Mutating a nanobody against a glycosyl hydrolase family 59 lectin domain

The target is a glycosyl hydrolase family 59 C-terminal lectin domain-containing protein, possibly just one domain of it: MLVTCDVFMENVKSGGVFVAARVDKGGQLVRSATGVFFWVFANGSYKVTNDLAGQLVLAEGLSGTRPFDWHNLSLYVKGQSAYGMLDGRQLWNVTGVSSPKNGWAAIGTYSFELAQFDNFNVLAE

The starting nanobody, numbered sequentially along its chain: QVQLVETGGGLVQPGGSLRLSCTASGFTISDYLLTWYRQAPGKQRELVAVILGNGGYINYTDSVRGRFTISRDNTKNMVYLQMNSLKPEDTAVYYCNVAPVRSWGQGTQVTVSS

Here is the predicted structure of the unmutated complex.
Amino acid sequence: MLVTCDVFMENVKSGGVFVAARVDKGGQLVRSATGVFFWVFANGSYKVTNDLAGQLVLAEGLSGTRPFDWHNLSLYVKGQSAYGMLDGRQLWNVTGVSSPKNGWAAIGTYSFELAQFDNFNVLAE
Amino acid sequence: QVQLVETGGGLVQPGGSLRLSCTASGFTISDYLLTWYRQAPGKQRELVAVILGNGGYINYTDSVRGRFTISRDNTKNMVYLQMNSLKPEDTAVYYCNVAPVRSWGQGTQVTVSS
């Protein structure tokens, strides 16, 4: 599964956005969702988590992402492997991701982010 | 000046083939996620195919899987879309782009007559 989206952060202080795959919950239960979450933040960092709450951190580091600039986030998951791309360049890869056989793709925001999303696409495989 | 120019469209019968080309200038394609989109009259633009600039990953929308092939030639700074077994439903203007999308070119018209 590939999840790809163009993202634009507007909160210069504490903004963040994510793309996610294999998300197991939505609606009222979304706060406890698991899956593979690829976050980027206005402070120029990224984080990869196995949950929406961010308790299961798989990777983190520097992304160079900035507010008021368009970036592409692309997330590929296959088996127990996942990797992420920022603006078409591989930023991270991990193994041992939890694997529900099915799940949703998702996009969303961190905290008080005011974000724009464009060109959201999900490709099976 | 970043520029992507689509060529190779035309009129073709159902079951026929076309090869679209996308010529990039002002940047090196190996650094980007490269995409083909299409837009039929009265419809929203849709993603058709993607290729990682580093060559590791290729994917397609379900309606073209097994019929279309995306490829690239880094020495010519070009991306291609080989379209086989064309159907009337493939009639559209085809666009290539990088991600994130900054602008759209004129595209190239593909017409599959029924």

Every structure and outcome here is a prediction, with no affinity measurement behind it.

What does D31S/A99V do to the starting design? The binder's Asp31, in CDR1, grazes the target's Gly88 and Arg89, while Ala99, in CDR3, rests against the target's Asn72. The pair scores far below the start and yields no reliable pose. Branched valine may crowd Asn72, but either mutation could be responsible.

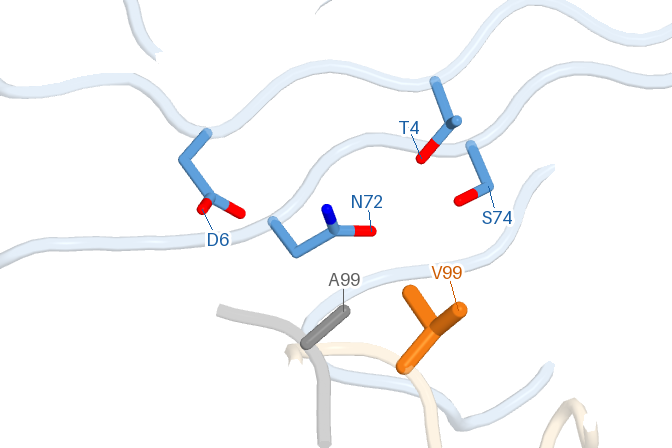
A99V near the target's Thr4, Asp6, Asn72 and Ser74, with the old side chain gray, the new one orange and target residues blue. Throughout, dashed lines are the polar contacts of just the one model drawn; the description keeps to bonds found in a majority of the models.

How does N59P fare? In CDR2, Asn59 contacts the target's Leu123 and hydrogen-bonds to its Ala124 backbone. Predicted affinity holds steady, and the start remains the working design. Proline lies against the target's Leu2 and Leu123, so nonpolar contact may offset the lost bond.

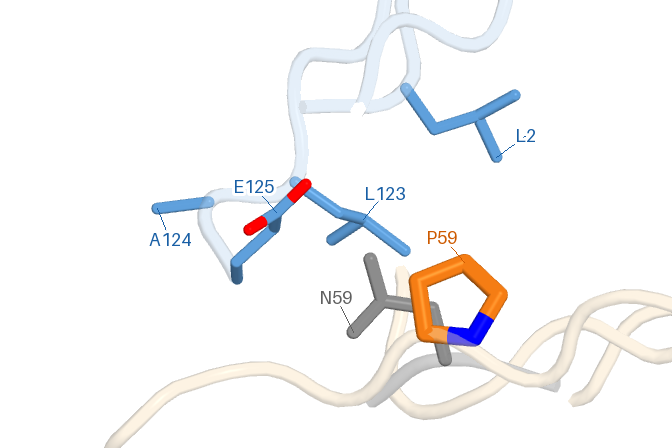
N59P with the target's Leu2, Leu123, Ala124 and Glu125.

What about L33M, where the CDR1 leucine only brushes the target's Asn72, Ser74 and Gly88? It outperforms the start by a wide margin in silico and becomes the working design. Methionine adds just a faint touch on the target's Thr4. Its flexible chain may fit these strands better, though the contacts hardly explain so large a gain.

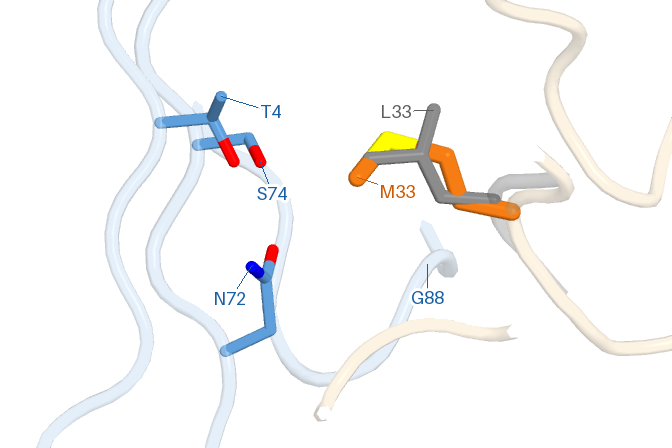
L33M with the target's Thr4, Asn72, Ser74 and Gly88.

The next step is V50P: what happens when this CDR2 valine, lightly touching the target's Leu2 and Leu123, becomes proline? The design scores about level and is set aside. Proline sits more firmly on both leucines, and one compact nonpolar residue seems as suitable as the other.

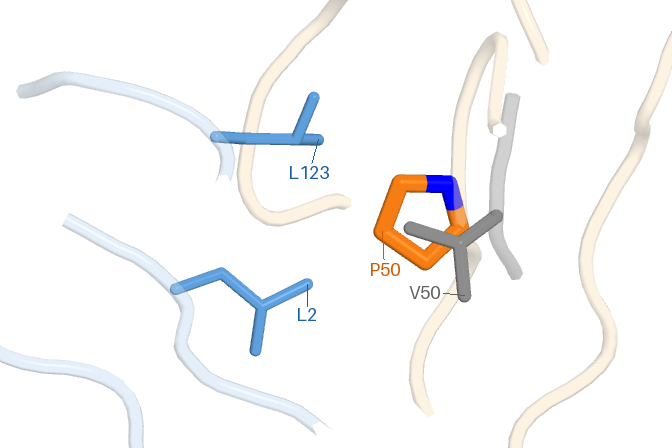
V50P with the target's Leu2 and Leu123.

What comes of L52G/G53D, given that Leu52 leans on the target's Met85 and Gly53 skims its Gly88? Predicted affinity barely moves, and neither mutation stays. The pose shifts, with Gly52 out of contact and Asp53 grazing the target's Gln90. New CDR1 contacts with the target's Ser74, Gly88 and Arg89 may compensate.

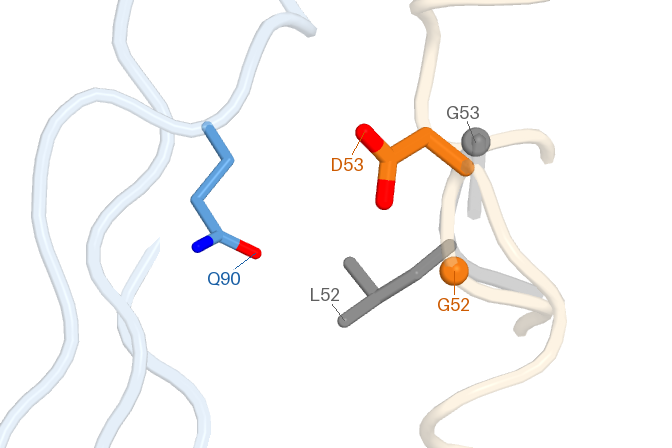
L52G/G53D near the target's Gln90, with the old binder overlaid on the new pose.

How does A99S, adding a hydroxyl to the alanine against the target's Asn72, compare? It underperforms badly in silico and is dropped. Serine still meets Asn72, but the binder's Pro100 loses the target's Asp6 and Asn72, and Val101 loses its backbone hydrogen bond to Asp6. This spot may need a very small nonpolar residue, which would fit the earlier valine result too.

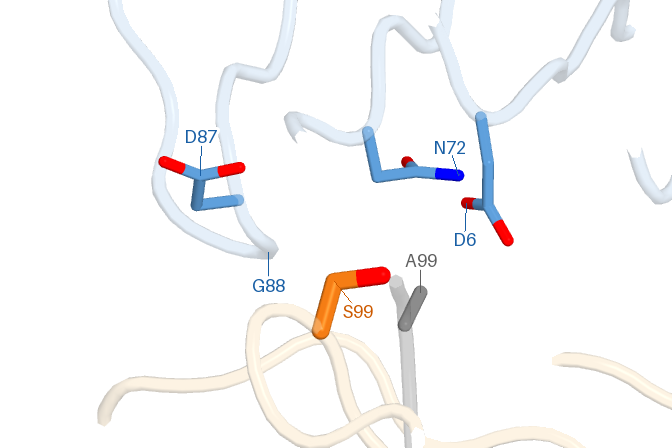
A99S with the target's Asp6, Asn72, Asp87 and Gly88.

What does M33F make of the methionine's light contacts with the target's Thr4, Asn72, Ser74 and Gly88? The two designs score alike, so methionine remains. Phenylalanine settles against Gly88, suggesting room for a ring but little reward for it.

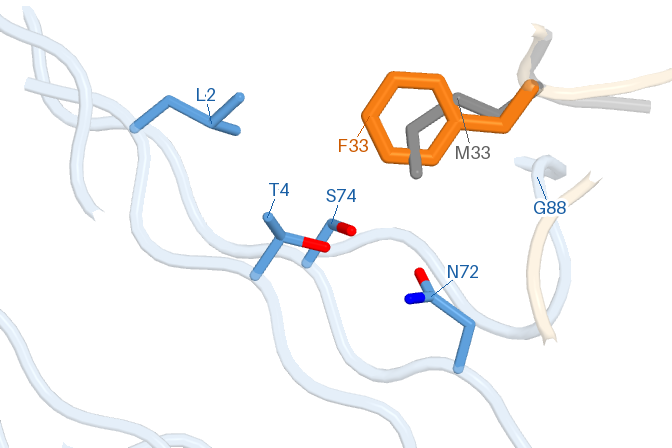
M33F with the target's Leu2, Thr4, Asn72, Ser74 and Gly88.

In CDR3, Arg102 forms a salt bridge with the target's Asp69; what follows from R102L? Predicted affinity decreases, and arginine stays. Leucine finds no lasting contact, probably because a shorter, uncharged side chain offers the aspartate nothing.

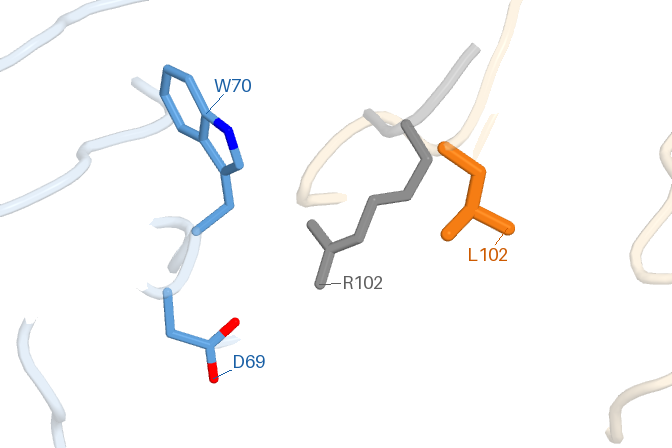
R102L with the target's Asp69 and Trp70.

And P100T, replacing a proline nestled against the target's Asp6, Trp70, His71 and Asn72? The result is a tie in silico, and the working design stands. Threonine makes no steady contact, and the binder's Val101 loses its bond to Asp6. CDR1 gains contact with the target's Ser74, Gly88 and Arg89, perhaps balancing these losses.

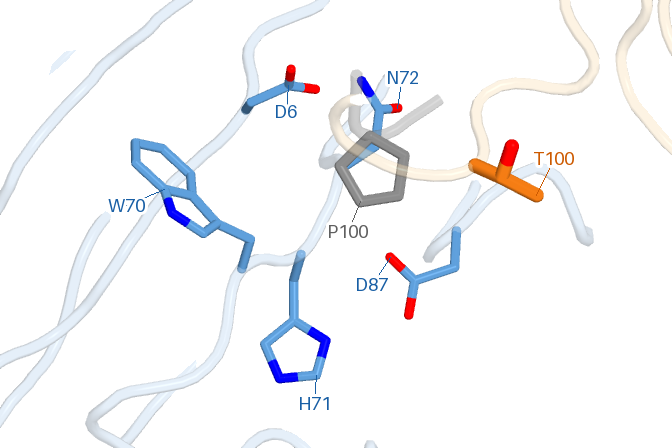
P100T with the target's Asp6, Trp70, His71, Asn72 and Asp87.

What is the effect of G53P on a glycine that just reaches the target's Gly88? Predicted affinity is essentially unchanged, so glycine is retained. Proline meets the target's Met85, and the binder's Leu52 reaches the target's Tyr76. The loop apparently accepts stiffening without profiting from it.

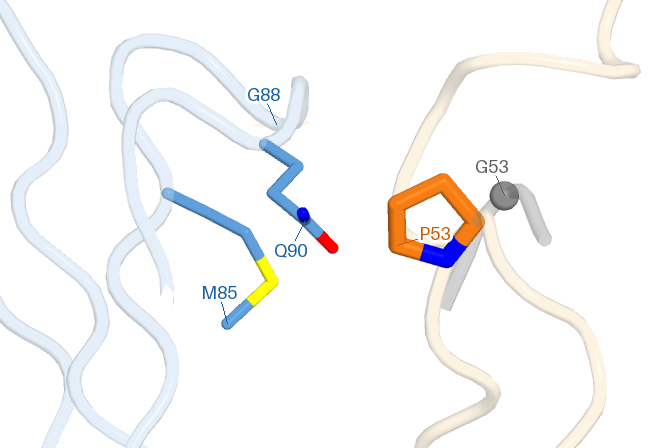
G53P near the target's Met85, Gly88 and Gln90, with the old binder overlaid on the new pose.

How does M33I/P100R turn out? Met33 lightly touches the target's Thr4, Asn72, Ser74 and Gly88, and Pro100 covers its Asp6 and Trp70 through Asn72. The pair scores far below the working design and is discarded. Ile33 contacts the target's Met85 and makes a backbone hydrogen bond with Gly88, while Arg100 only skims Asp87 and Gly88. Arginine may be too bulky for the proline's site, but this step cannot separate the two mutations.

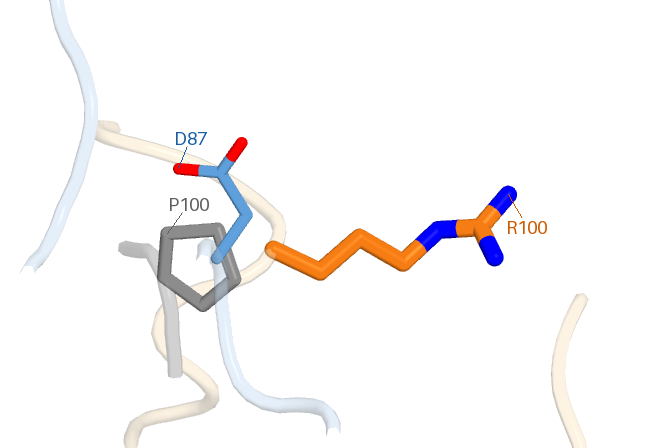
P100R near the target's Asp87, with the old binder overlaid on the new pose.

What does Y57W bring to a CDR2 ring lying against the target's Leu2 and Tyr76? It performs about equally in silico and is not adopted. Tryptophan keeps both contacts and hydrogen-bonds to Tyr76. Either aromatic residue seems to cover this patch adequately.

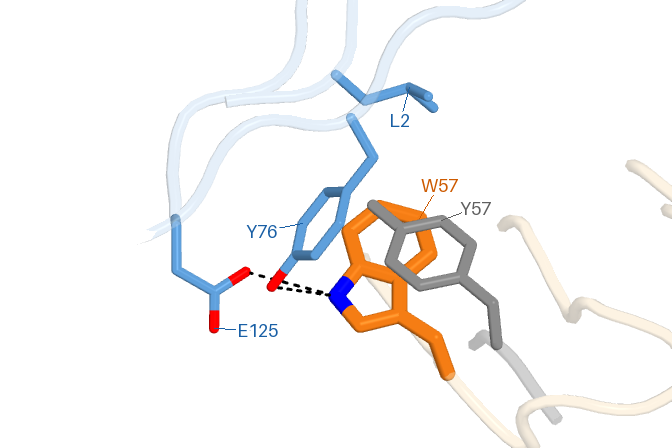
Y57W with the target's Leu2, Tyr76 and Glu125.

What happens with D31G, where the aspartate brushes the target's Asp87, Gly88 and Arg89? Predicted affinity stays much the same, and aspartate remains. Glycine still grazes Gly88 and Arg89, so this side chain probably contributes little. That casts more suspicion on A99V in the first step, without isolating it.

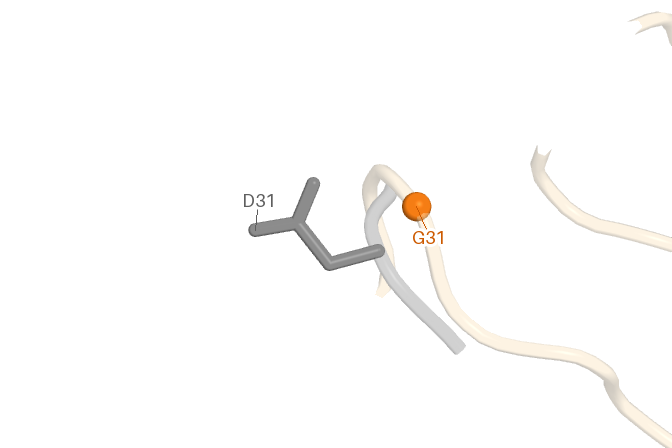
D31G with the old binder overlaid on the new pose and no target residue near enough to draw.

Arg102 pairs with the target's Asp69, so how does R102G compare? It underperforms the working design in silico and is left behind. Glycine has no stable contact, and the binder's Pro100 and Val101 both lose the target's Asp6. As with leucine, the missing long, charged side chain is a plausible cause.

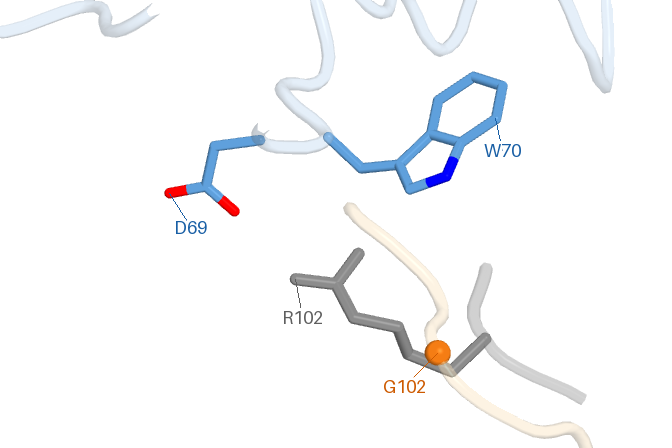
R102G with the target's Asp69 and Trp70.

What of L52F/I58T, with Leu52 resting on the target's Met85 and Ile58 making no steady contact? Predicted affinity increases, and both mutations enter the working design. Phe52 spans the target's Leu2, Tyr76 and Met85, while Thr58 stays off the interface. A broad ring plausibly suits this hydrophobic patch, although neither mutation is tested alone.

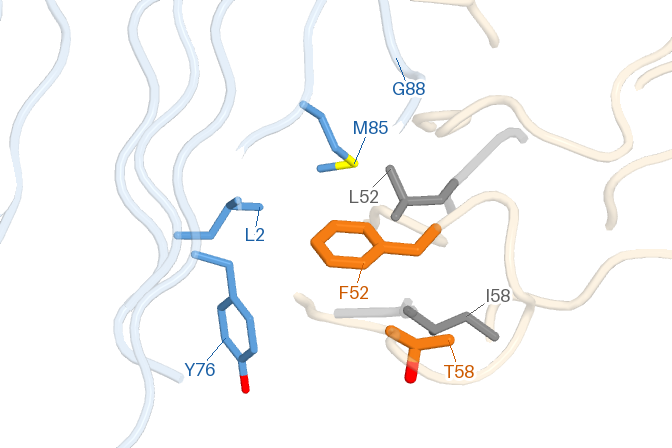
L52F/I58T with the target's Leu2, Tyr76, Met85 and Gly88.

Val101 hydrogen-bonds through its backbone to the target's Asp6; where does V101G lead? It scores on a par with the working design, which keeps valine. The bond survives, as it needs no side chain. The binder's Arg102 gives up the target's Asp69 and lies against Trp70, so arginine's value may extend beyond that salt bridge.

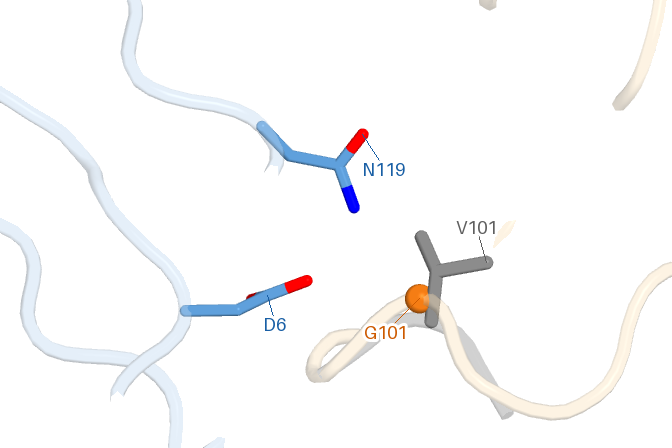
V101G with the target's Asp6 and Asn119.

How does Y32H play out for a CDR1 tyrosine leaning on the target's Arg89? The mutant scores above the working design and replaces it. Histidine only brushes the target's Asp87 and Gly88. However, the binder's Met33 moves from the target's Met85 and Gly88 to Thr4, and Phe52 gains Ser74 and Gly88. The smaller ring may help by letting these residues settle differently.

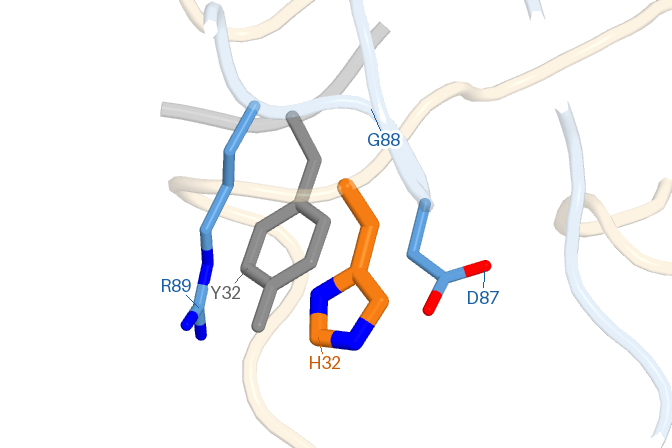
Y32H with the target's Asp87, Gly88 and Arg89.

What does V50Q do where valine sits against the target's Leu123? Predicted affinity decreases sharply, and valine stays. No dependable pose emerges, leaving no contacts to inspect. Since proline is tolerated here, glutamine is probably too long or too polar for this leucine surface.

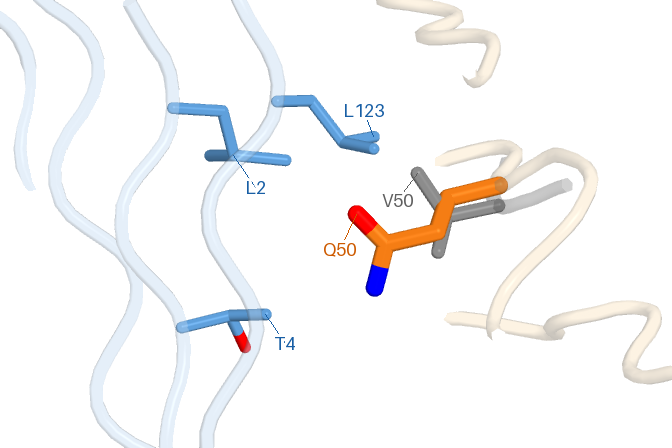
V50Q with the target's Leu2, Thr4 and Leu123.

The best design carries Y32H/L33M/L52F/I58T, scores far above the start and has a confidently predicted interface: QVQLVETGGGLVQPGGSLRLSCTASGFTISDHMLTWYRQAPGKQRELVAVIFGNGGYTNYTDSVRGRFTISRDNTKNMVYLQMNSLKPEDTAVYYCNVAPVRSWGQGTQVTVSS

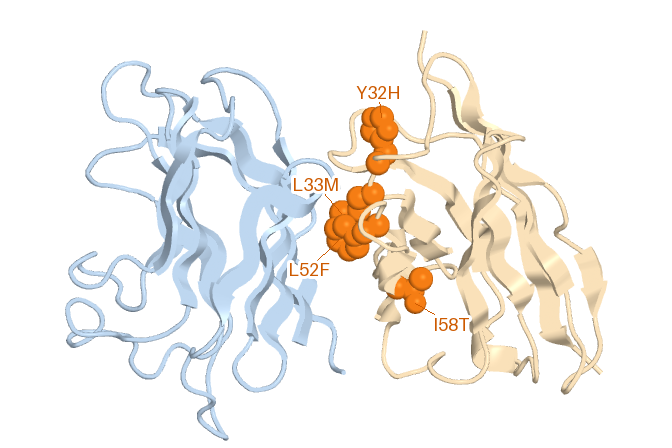
The final complex, with the target pale blue, the binder pale orange and side chains that differ from the start as orange spheres.

What does this target want? The predictions favor hydrophobic cover for its strands. The binder's Phe52 and an aromatic residue at 57 share the patch around the target's Leu2, Tyr76 and Met85. A compact nonpolar residue at binder position 50 joins framework Leu47 and Asn59 on the target's Leu123. In CDR1, methionine or phenylalanine is preferred to leucine at 33, and histidine to tyrosine at 32.

In CDR3, the predictions favor alanine at 99 against the target's Asn72 and arginine at 102 beside its Asp69 and Trp70. Between them, Pro100 and the backbone of residue 101 meet the target's Asp6, though threonine at 100 and glycine at 101 are tolerated. The choices to avoid are glutamine at 50, serine at 99, and leucine or glycine at 102. Valine at 99, isoleucine at 33 and arginine at 100 are suspect, but appear only in pairs. Extra contacts alone often leave predicted affinity unchanged.